Scientist: The target is a bacterial enoyl-CoA hydratase: MILPEFETIEMSRRGRILTIMLNRPDKLNAFDAALHRELPKAIDFASHDPGSDIIILTGAGRAFSAGGDMNWQQDGYDEPARFEVTVREARQIIFGLIDCEKPVIARINGPAVGLGATIALFCDISFMAQSTYISDPHVSVGMVAGDGGAVIWPQLIGFARAKEYLLTGDRILAPAAAQMGLVNHAVHDDELDQRVDAFADRLASGAQQAIRYSKLTMNVALRQLAASIMDVGLGYESLTNISDDHREALLAFREKRPPRFGPERPS

The starting binder is a nanobody, numbered sequentially along its chain: EVQLVESGGGLVQAGGSLRLSCAASGSSFSPYIMGWYRQAPGKQRVVVASIMSDGTTLYSNSVKGRFTISRDNAKNTVYLQMNSLKPEDTAVYYCWLMTTSFRYYWGQGTQVTVSS

This is the structural model for those sequences.
């Protein structure tokens, strides 16, 4: 089957292993409208591709993904109707990863931030370069981690740790992320590709039907949880998308200064 | 599809009050977030206040403490009580609604003029 061609994503096969590579390296693989539209299509293709059994998700260049592009966030603030499409695509990305029968391995080759963290953490198995970090700083731009973060972080590290990191946006270095169970493995940077390929090869040599149905069985509860949370989270994200705090964060970014959050007090 | 009809605008002196109403009608929709934005002549639209179906509210900093948004879910109607009005509040006020399918609709607008 011929691999689809995307503007912002490179797809390739090695044997029965299909790689989805986020391919905006000059922008640290930040999500603009095109990448956000294309990723759910890439996941859908990979899920149904008869030529592969194992999927690797990774980023080109020095980042996994830096999260939402600030110009793209500004566009969503200026024209809130764009959020209908953003929400639809966000659901397609998250439920696409959950519903995919094949194992999806995250190769976290560099910083994974915001939506970048979210998609990495919804992969089934994660390998993270030891020198990098993961964070979800939605709150730092006046937004909610409503496009999947609030679903997945508590499941991996419990509510106490998840609340600390999601309410602060603090970075977690790879060794600490592995120690707390946020990611499966933190590995030396020079060994990342080999470790991911060896693991993918091991899975590809396994009993594919048993592997796939084991993933789907484990994901029954995760899917129900995501279905119950995502609309509320996306609702709060839609609400905060139009907030003065989000406007201030966007302005502060353009002016290269810290944002000033807070309500106007009556005089 | 979904139609929004604003009412309650007009001319008022500084320090006065107005109450805006916006009724949503149509077939096969469920309101999720309702709200108001305003646009002064020659300026960009800015959001004033919004209210989610669970009652959660969000206000712009310029109106917090002076304006109160509320909704009647049975009537699909959103209200904006505007107290302590200032000349800076002069604008066309537009009602908007986002459905549970995250689709946005806007009204035609109602003029609010605050004289000094």
């Amino acid at each position: 089957m011929i691999l689809p061609e995307f503007e912002t994503i490179e797809m390739s096969r090695r044997g029965r292993i299909l790689t989805i590579m986020l391919n905006r390296p000059d922008k640290l693989n930040a999500f603009d409208a095109a990448l956000h539209r294309e990723l759910p299509k890439a996941i859908d293709f990979a899920s149904h591709d008869p030529g592969s059994d194992i999927i690797i998700l990774t980023g080109a260049g020095r980042a996994f993904s830096a999260g939402g592009d600030m110009n793209w966030q500004q566009d969503g603030y200026d024209e809130p109707a764009r959020f209908e499409v953003t929400v639809r695509e966000a659901r397609q990305i998250i439920f696409g990863l959950i519903d995919c029968e094949k194992p999806v391995i995250a190769r976290i080759n560099g910083p994974a931030v915001g939506l970048g963290a979210t998609i990495a953490l919804f992969c089934d198995i994660s390998f993270m370069a030891q020198s990098t970090y993961i964070s979800d700083p939605h709150v730092s731009v006046g937004m909610v981690a409503g496009d999947g973060g609030a679903v997945i972080w508590p499941q991996l590290i419990g509510f106490a740790r998840a609340k600390e990191y999601l309410l602060t946006g603090d970075r977690i270095l790879a060794p600490a992320a592995a120690q707390m169970g946020l990611v499966n493995h933190a590995v030396h940077d020079d060994e990342l590709d080999q470790r991911v390929d060896a693991f993918a090869d091991r899975l590809a040599s396994g009993a594919q039907q048993a592997i796939r149905y084991s993933k789907l069985t484990m994901n029954v509860a995760l899917r129900q949880l995501a279905a119950s949370i995502m609309d509320v989270g996306l609702g709060y994200e839609s609400l905060t998308n139009i907030s003065d705090d989000h406007r201030e964060a966007l302005l502060a970014f353009r002016e290269k200064r810290p944002p000033r959050f807070g309500p106007e007090r009556p005089s | 599809e979904v139609q929004l009809v604003e009412s309650g605008g007009g001319l008022v002196q500084a320090g006065g009050s107005l109450r805006l109403s916006c009724a949503a009608s149509g077939s096969s929709f469920s309101p999720y977030i309702m709200g108001w934005y305003r646009q002064a002549p020659g300026k960009q639209r800015v959001v004033v206040a919004s209210i989610m179906s669970d009652g959660t509210t969000l206000y712009s900093n310029s109106v917090k403490g002076r304006f109160t948004i509320s909704r009647d879910n049975a009537k699909n109607t959103v209200y904006l009580q505007m107290n302590s009005l200032k000349p800076e509040d002069t604008a066309v006020y537009y009602c908007w609604l986002m459905t549970t399918s995250f689709r946005y609709y806007w009204g035609q607008g109602t003029q609010v003029t605050v004289s000094s």

How does it sit?

Colleague: All structures and binding changes here are computed, with nothing measured in a lab. It lies across a mostly helical surface. Binder I33, M52 and L58 cover target G235, Y236 and L239, while V47 and W96 meet target I242. CDR3 reaches target P80, A81, E84 and V87, and framework N61 hydrogen-bonds to target D244.

Scientist: Do Y32K and T56V together hurt or help binding?

Colleague: They are predicted to help, and become the baseline. In CDR1, Y32 hydrogen-bonds to the backbone of target D231, whereas lysine forms a salt bridge with its side chain. In CDR2, valine keeps threonine's contact with target Y236 without the polar hydroxyl. Either could explain the gain.

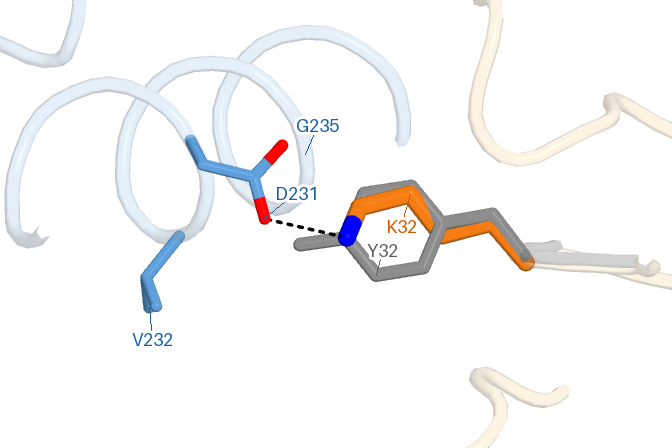
Y32K beside target D231, V232 and G235, with the old side chain gray, the new one orange and the target blue. Each close-up shows one of several predicted models, with close polar atoms joined by dashes; the text counts only contacts that most of the models share.

Scientist: Would I33T with F102N improve, impair or maintain binding?

Colleague: Likely impair it greatly, with no reliable pose emerging. I33 in CDR1 rests on target S238 and L239, and F102 in CDR3 on target V87, L234, G235 and S238. Smaller, polar replacements probably cover these largely nonpolar patches poorly.

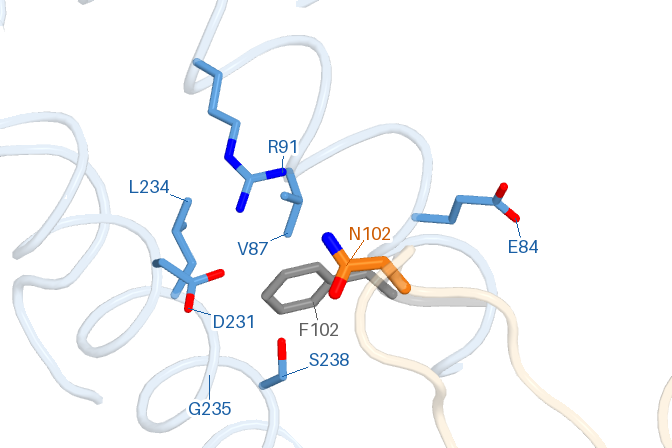
F102N laid onto the baseline pose, near target V87, L234 and G235.

Scientist: If the binder carried L58I, would binding get stronger?

Colleague: No, it is predicted to weaken sharply, and its placement becomes uncertain. L58 in CDR2 lies against target L239 and S243. Isoleucine is equally greasy but branches nearer the backbone, so shape may matter here.

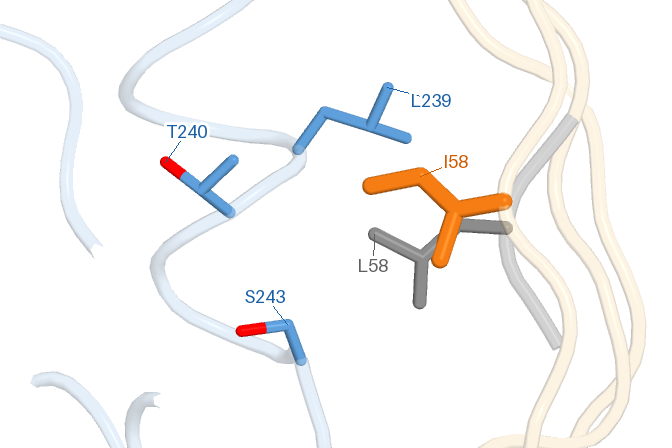
L58I near target L239, T240 and S243.

Scientist: Judge the V56W and W96E variant: does binding drop?

Colleague: Yes, steeply in the prediction, which finds no dependable pose. Tryptophan may crowd valine's spot against target Y236, while glutamate puts a charge where CDR3's W96 covers nonpolar target I242.

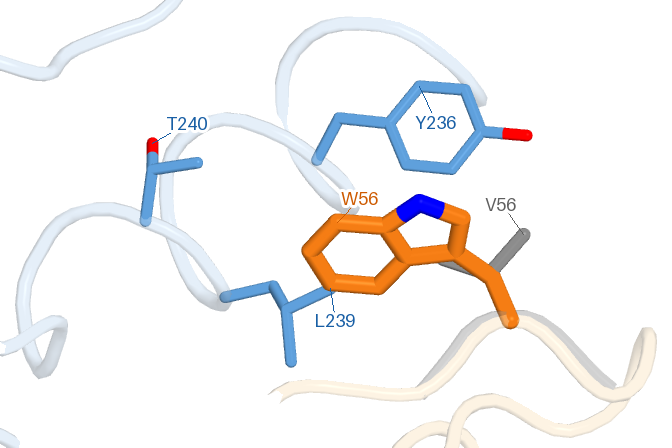
V56W laid onto the baseline pose, near target Y236, L239 and T240.

Scientist: Does S50A with F102Q help or hurt?

Colleague: It hurts predicted binding badly, leaving the pose unresolved. S50 in CDR2 only grazes target L239 and I242. Losing F102's ring from target V87 and L234 seems the larger disturbance, though this trial cannot separate the two.

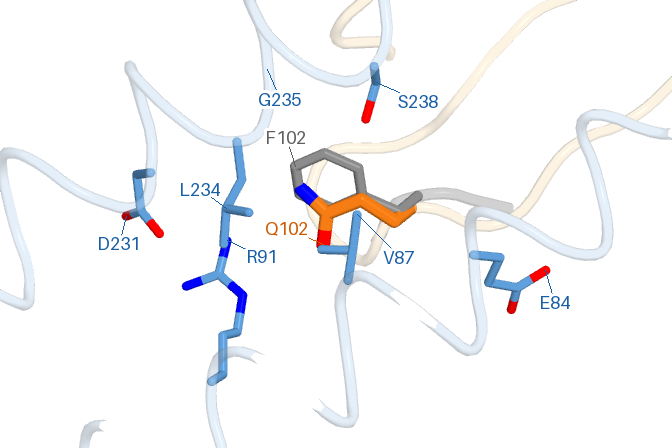
F102Q near target V87, L234 and G235.

Scientist: What is your estimate for S50N with D54I?

Colleague: Binding is likely much impaired, with no trustworthy placement. Isoleucine cannot make the hydrogen bond from CDR2's D54 to target Y236, and asparagine adds polar bulk beside target L239 and I242.

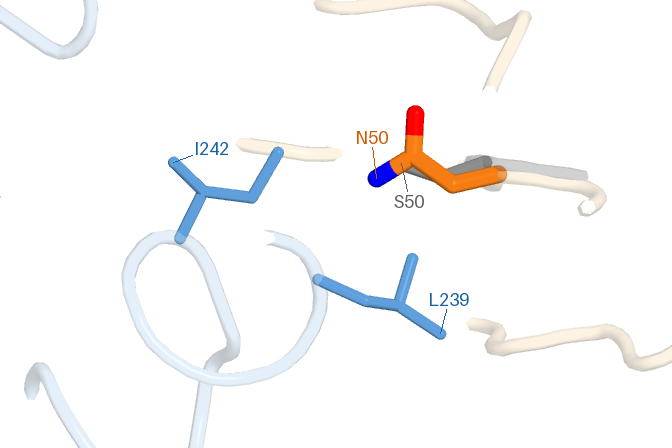
S50N near target L239 and I242.

Scientist: Would P31V and S53D strengthen binding?

Colleague: Yes, the prediction is stronger, and both join the baseline. Neither position, in CDR1 and CDR2 respectively, steadily touches the target before or after, and binder K32 loses its contact with target G235. The contacts don't explain this gain.

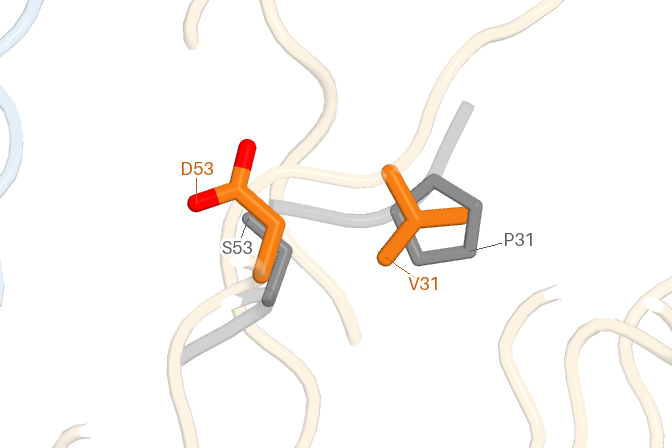
P31V and S53D, with no target residue close enough to draw.

Scientist: Does binding drop with D54N and R103S?

Colleague: No, it is predicted to climb, so both are kept. Asparagine preserves the hydrogen bond to target Y236 without aspartate's charge. In CDR3, serine trades arginine's salt bridge and packing with target E84 for a hydrogen bond. That salt bridge appears dispensable, though neither replacement can claim the gain alone.

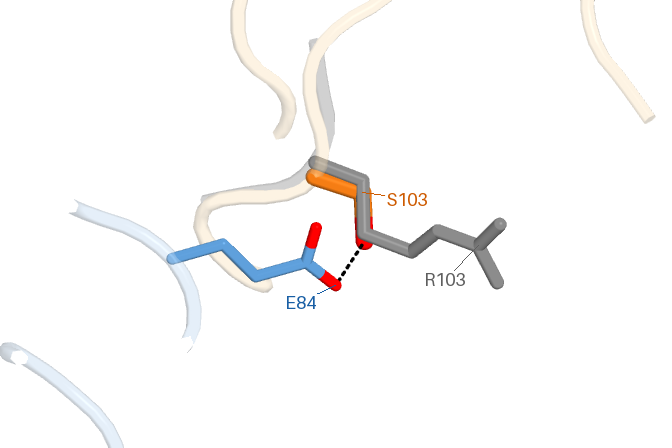
R103S beside target E84.

Scientist: Does S50A by itself hurt or help?

Colleague: It helps predicted binding and enters the baseline. Like serine, alanine only brushes target L239 and I242, but shedding the hydroxyl may suit those nonpolar neighbors. Binder N61 also gains packing and a further hydrogen bond with target D244. This points to F102Q as the trouble in the earlier pairing.

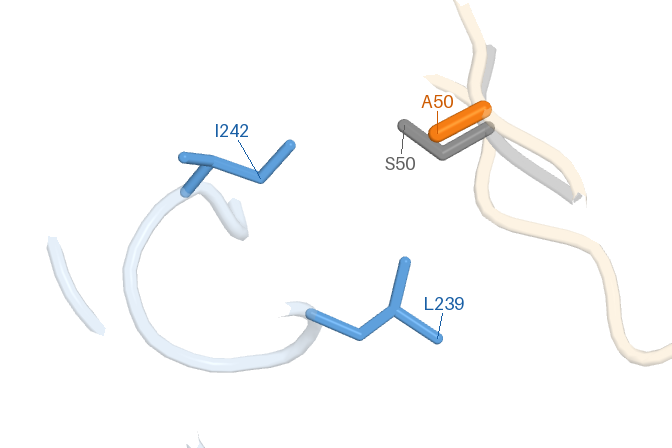
S50A near target L239 and I242.

Scientist: Would I33A with F102Y improve, impair or maintain binding?

Colleague: Likely impair it. Alanine no longer reaches target L239. Tyrosine stays on target V87, L234 and G235 and hydrogen-bonds to G235's backbone, but leaves R91 for E84 and S238. Binder N61 also loses its added bond to target D244. The new contacts apparently fail to offset the losses.

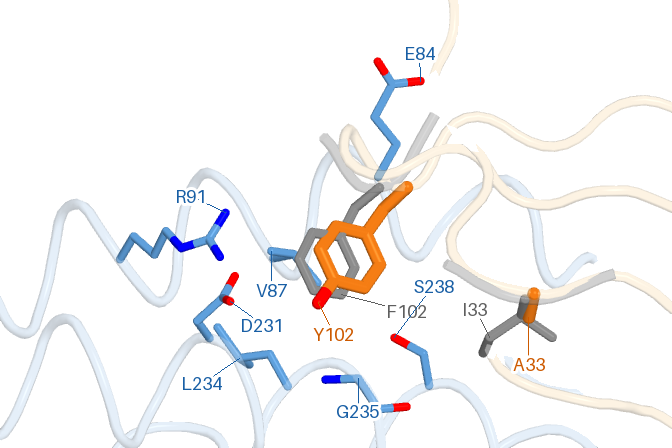
F102Y and I33A, with target E84, V87, L234, G235 and S238.

Scientist: If the binder carried M52N and F102N, would it bind more tightly?

Colleague: No, far more weakly by prediction, without a settled pose. M52 in CDR2 spans target G235, Y236 and L239, and F102 covers target V87, R91, L234 and G235. Short, polar asparagines probably cannot fill either space.

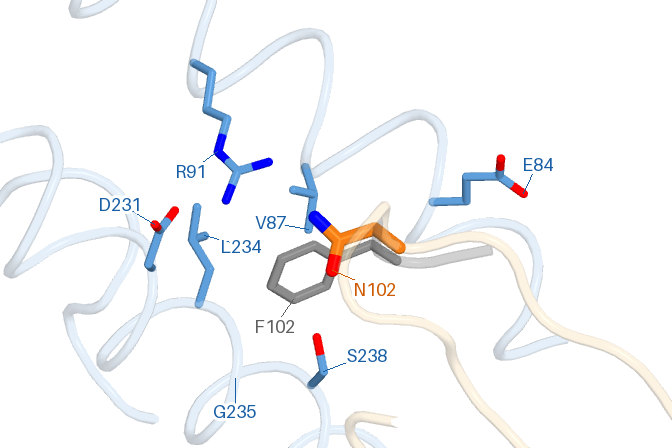
F102N laid onto the baseline pose, near target V87, R91 and L234.

Scientist: Judge I33T with F102G: does binding drop?

Colleague: Yes, computed binding falls a long way, and the pose is unreliable. Threonine offers target L239 less nonpolar surface than isoleucine, while glycine removes the whole ring from target V87 and L234 and may loosen CDR3.

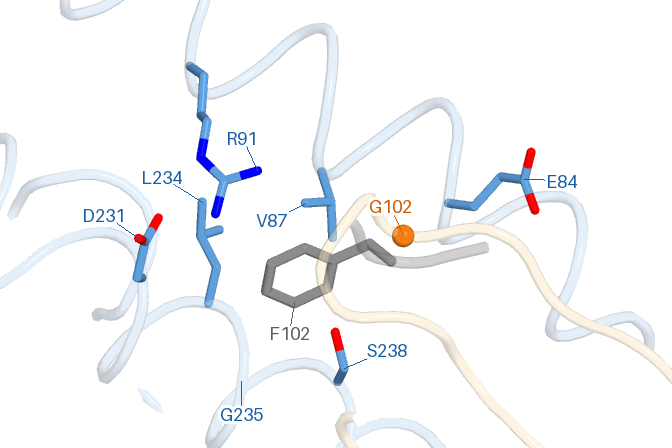
F102G near target V87, R91 and L234.

Scientist: Do I33Y and N54Y help or hurt?

Colleague: They are predicted to hurt greatly. Y33 keeps the contact with target L239 and adds S238, but Y54 gives up the hydrogen bond to target Y236 and makes no steady contact. Binder N61's hold on target D244 also loosens. The bulkier rings may disturb the binder's seating.

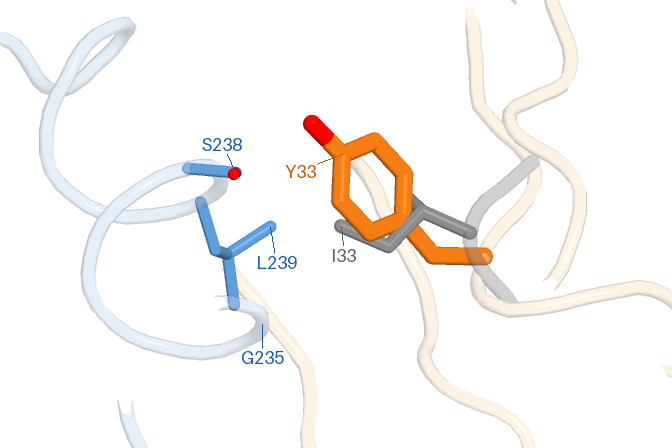
I33Y near target G235, S238 and L239.

Scientist: And your estimate for L58H with F102Y?

Colleague: Likely a large impairment. Histidine still touches target L239 and S243, but is more polar than leucine. Tyrosine hydrogen-bonds to target D231's backbone and keeps V87 and L234, while losing R91 and G235. Binder M52 slips off target L239, and N61 loses contacts with target D244, suggesting a poorer overall fit.

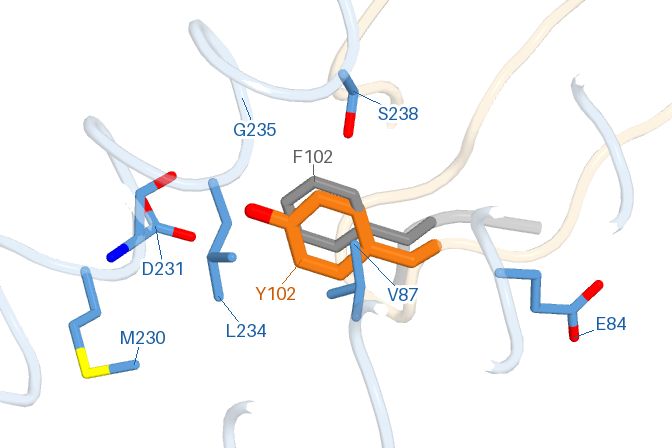
F102Y near target V87, D231, L234 and G235.

Scientist: Would M98T and Y104F make binding stronger?

Colleague: No, predicted binding stays about the same, and the baseline stands. In CDR3, threonine loses methionine's contact with target S238. Phenylalanine still covers target P80 and A81, and its backbone hydrogen-bonds to target E84 as binder S103's bond disappears. The tyrosine hydroxyl seems optional, although opposing effects could be cancelling.

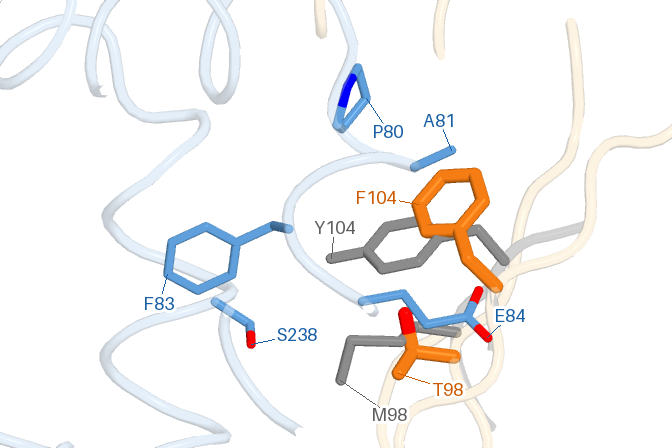
Y104F and M98T near target P80, A81, E84 and S238.

Scientist: Does binding drop with L58I and Y104N?

Colleague: Yes, it is predicted to drop. Isoleucine keeps target L239 but shifts from S243 to I242. Asparagine abandons target P80 and A81 to hydrogen-bond with E84, and binder N61 loses its bond to target G262. A pose forms this time, so L58I does not always prevent one, but neither design carrying it matches its baseline.

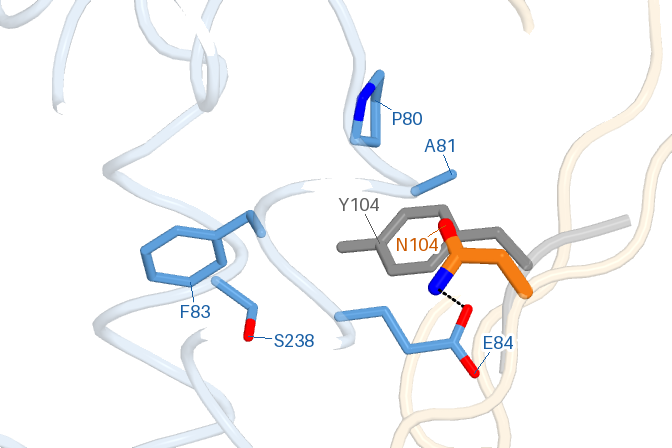
Y104N near target P80, A81 and E84.

Scientist: Which design comes out best overall?

Colleague: The one carrying P31V, Y32K, S50A, S53D, D54N, T56V and R103S. Its predicted binding is far better than the start's, with a confidently modelled interface.

Its sequence is: EVQLVESGGGLVQAGGSLRLSCAASGSSFSVKIMGWYRQAPGKQRVVVAAIMDNGVTLYSNSVKGRFTISRDNAKNTVYLQMNSLKPEDTAVYYCWLMTTSFSYYWGQGTQVTVSS

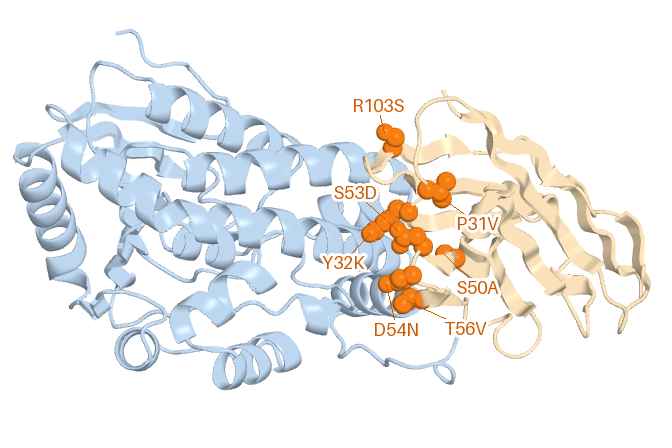
The final complex, with the target pale blue, the binder pale orange and side chains that differ from the start as orange spheres.

Scientist: So what does this target want from a binder?

Colleague: The predictions favor a close nonpolar fit along target G235 to I242, supplied by binder I33, M52, V56, L58 and W96, with a small alanine at 50. They favor phenylalanine at binder 102 against target V87 and L234, and an aromatic ring at 104 over target P80 and A81.

Around that core, they favor neutral hydrogen-bonding side chains: binder N54 to target Y236, N61 to target D244, and S103 to target E84. Binder K32's early salt bridge is absent from the final contacts, so it looks less central.

They disfavor branching near the backbone at binder 58, shrinking or adding polarity to the nonpolar core, and large hydrophobic residues at 54. Most of those changes come in pairs, so the individual culprits remain inferences.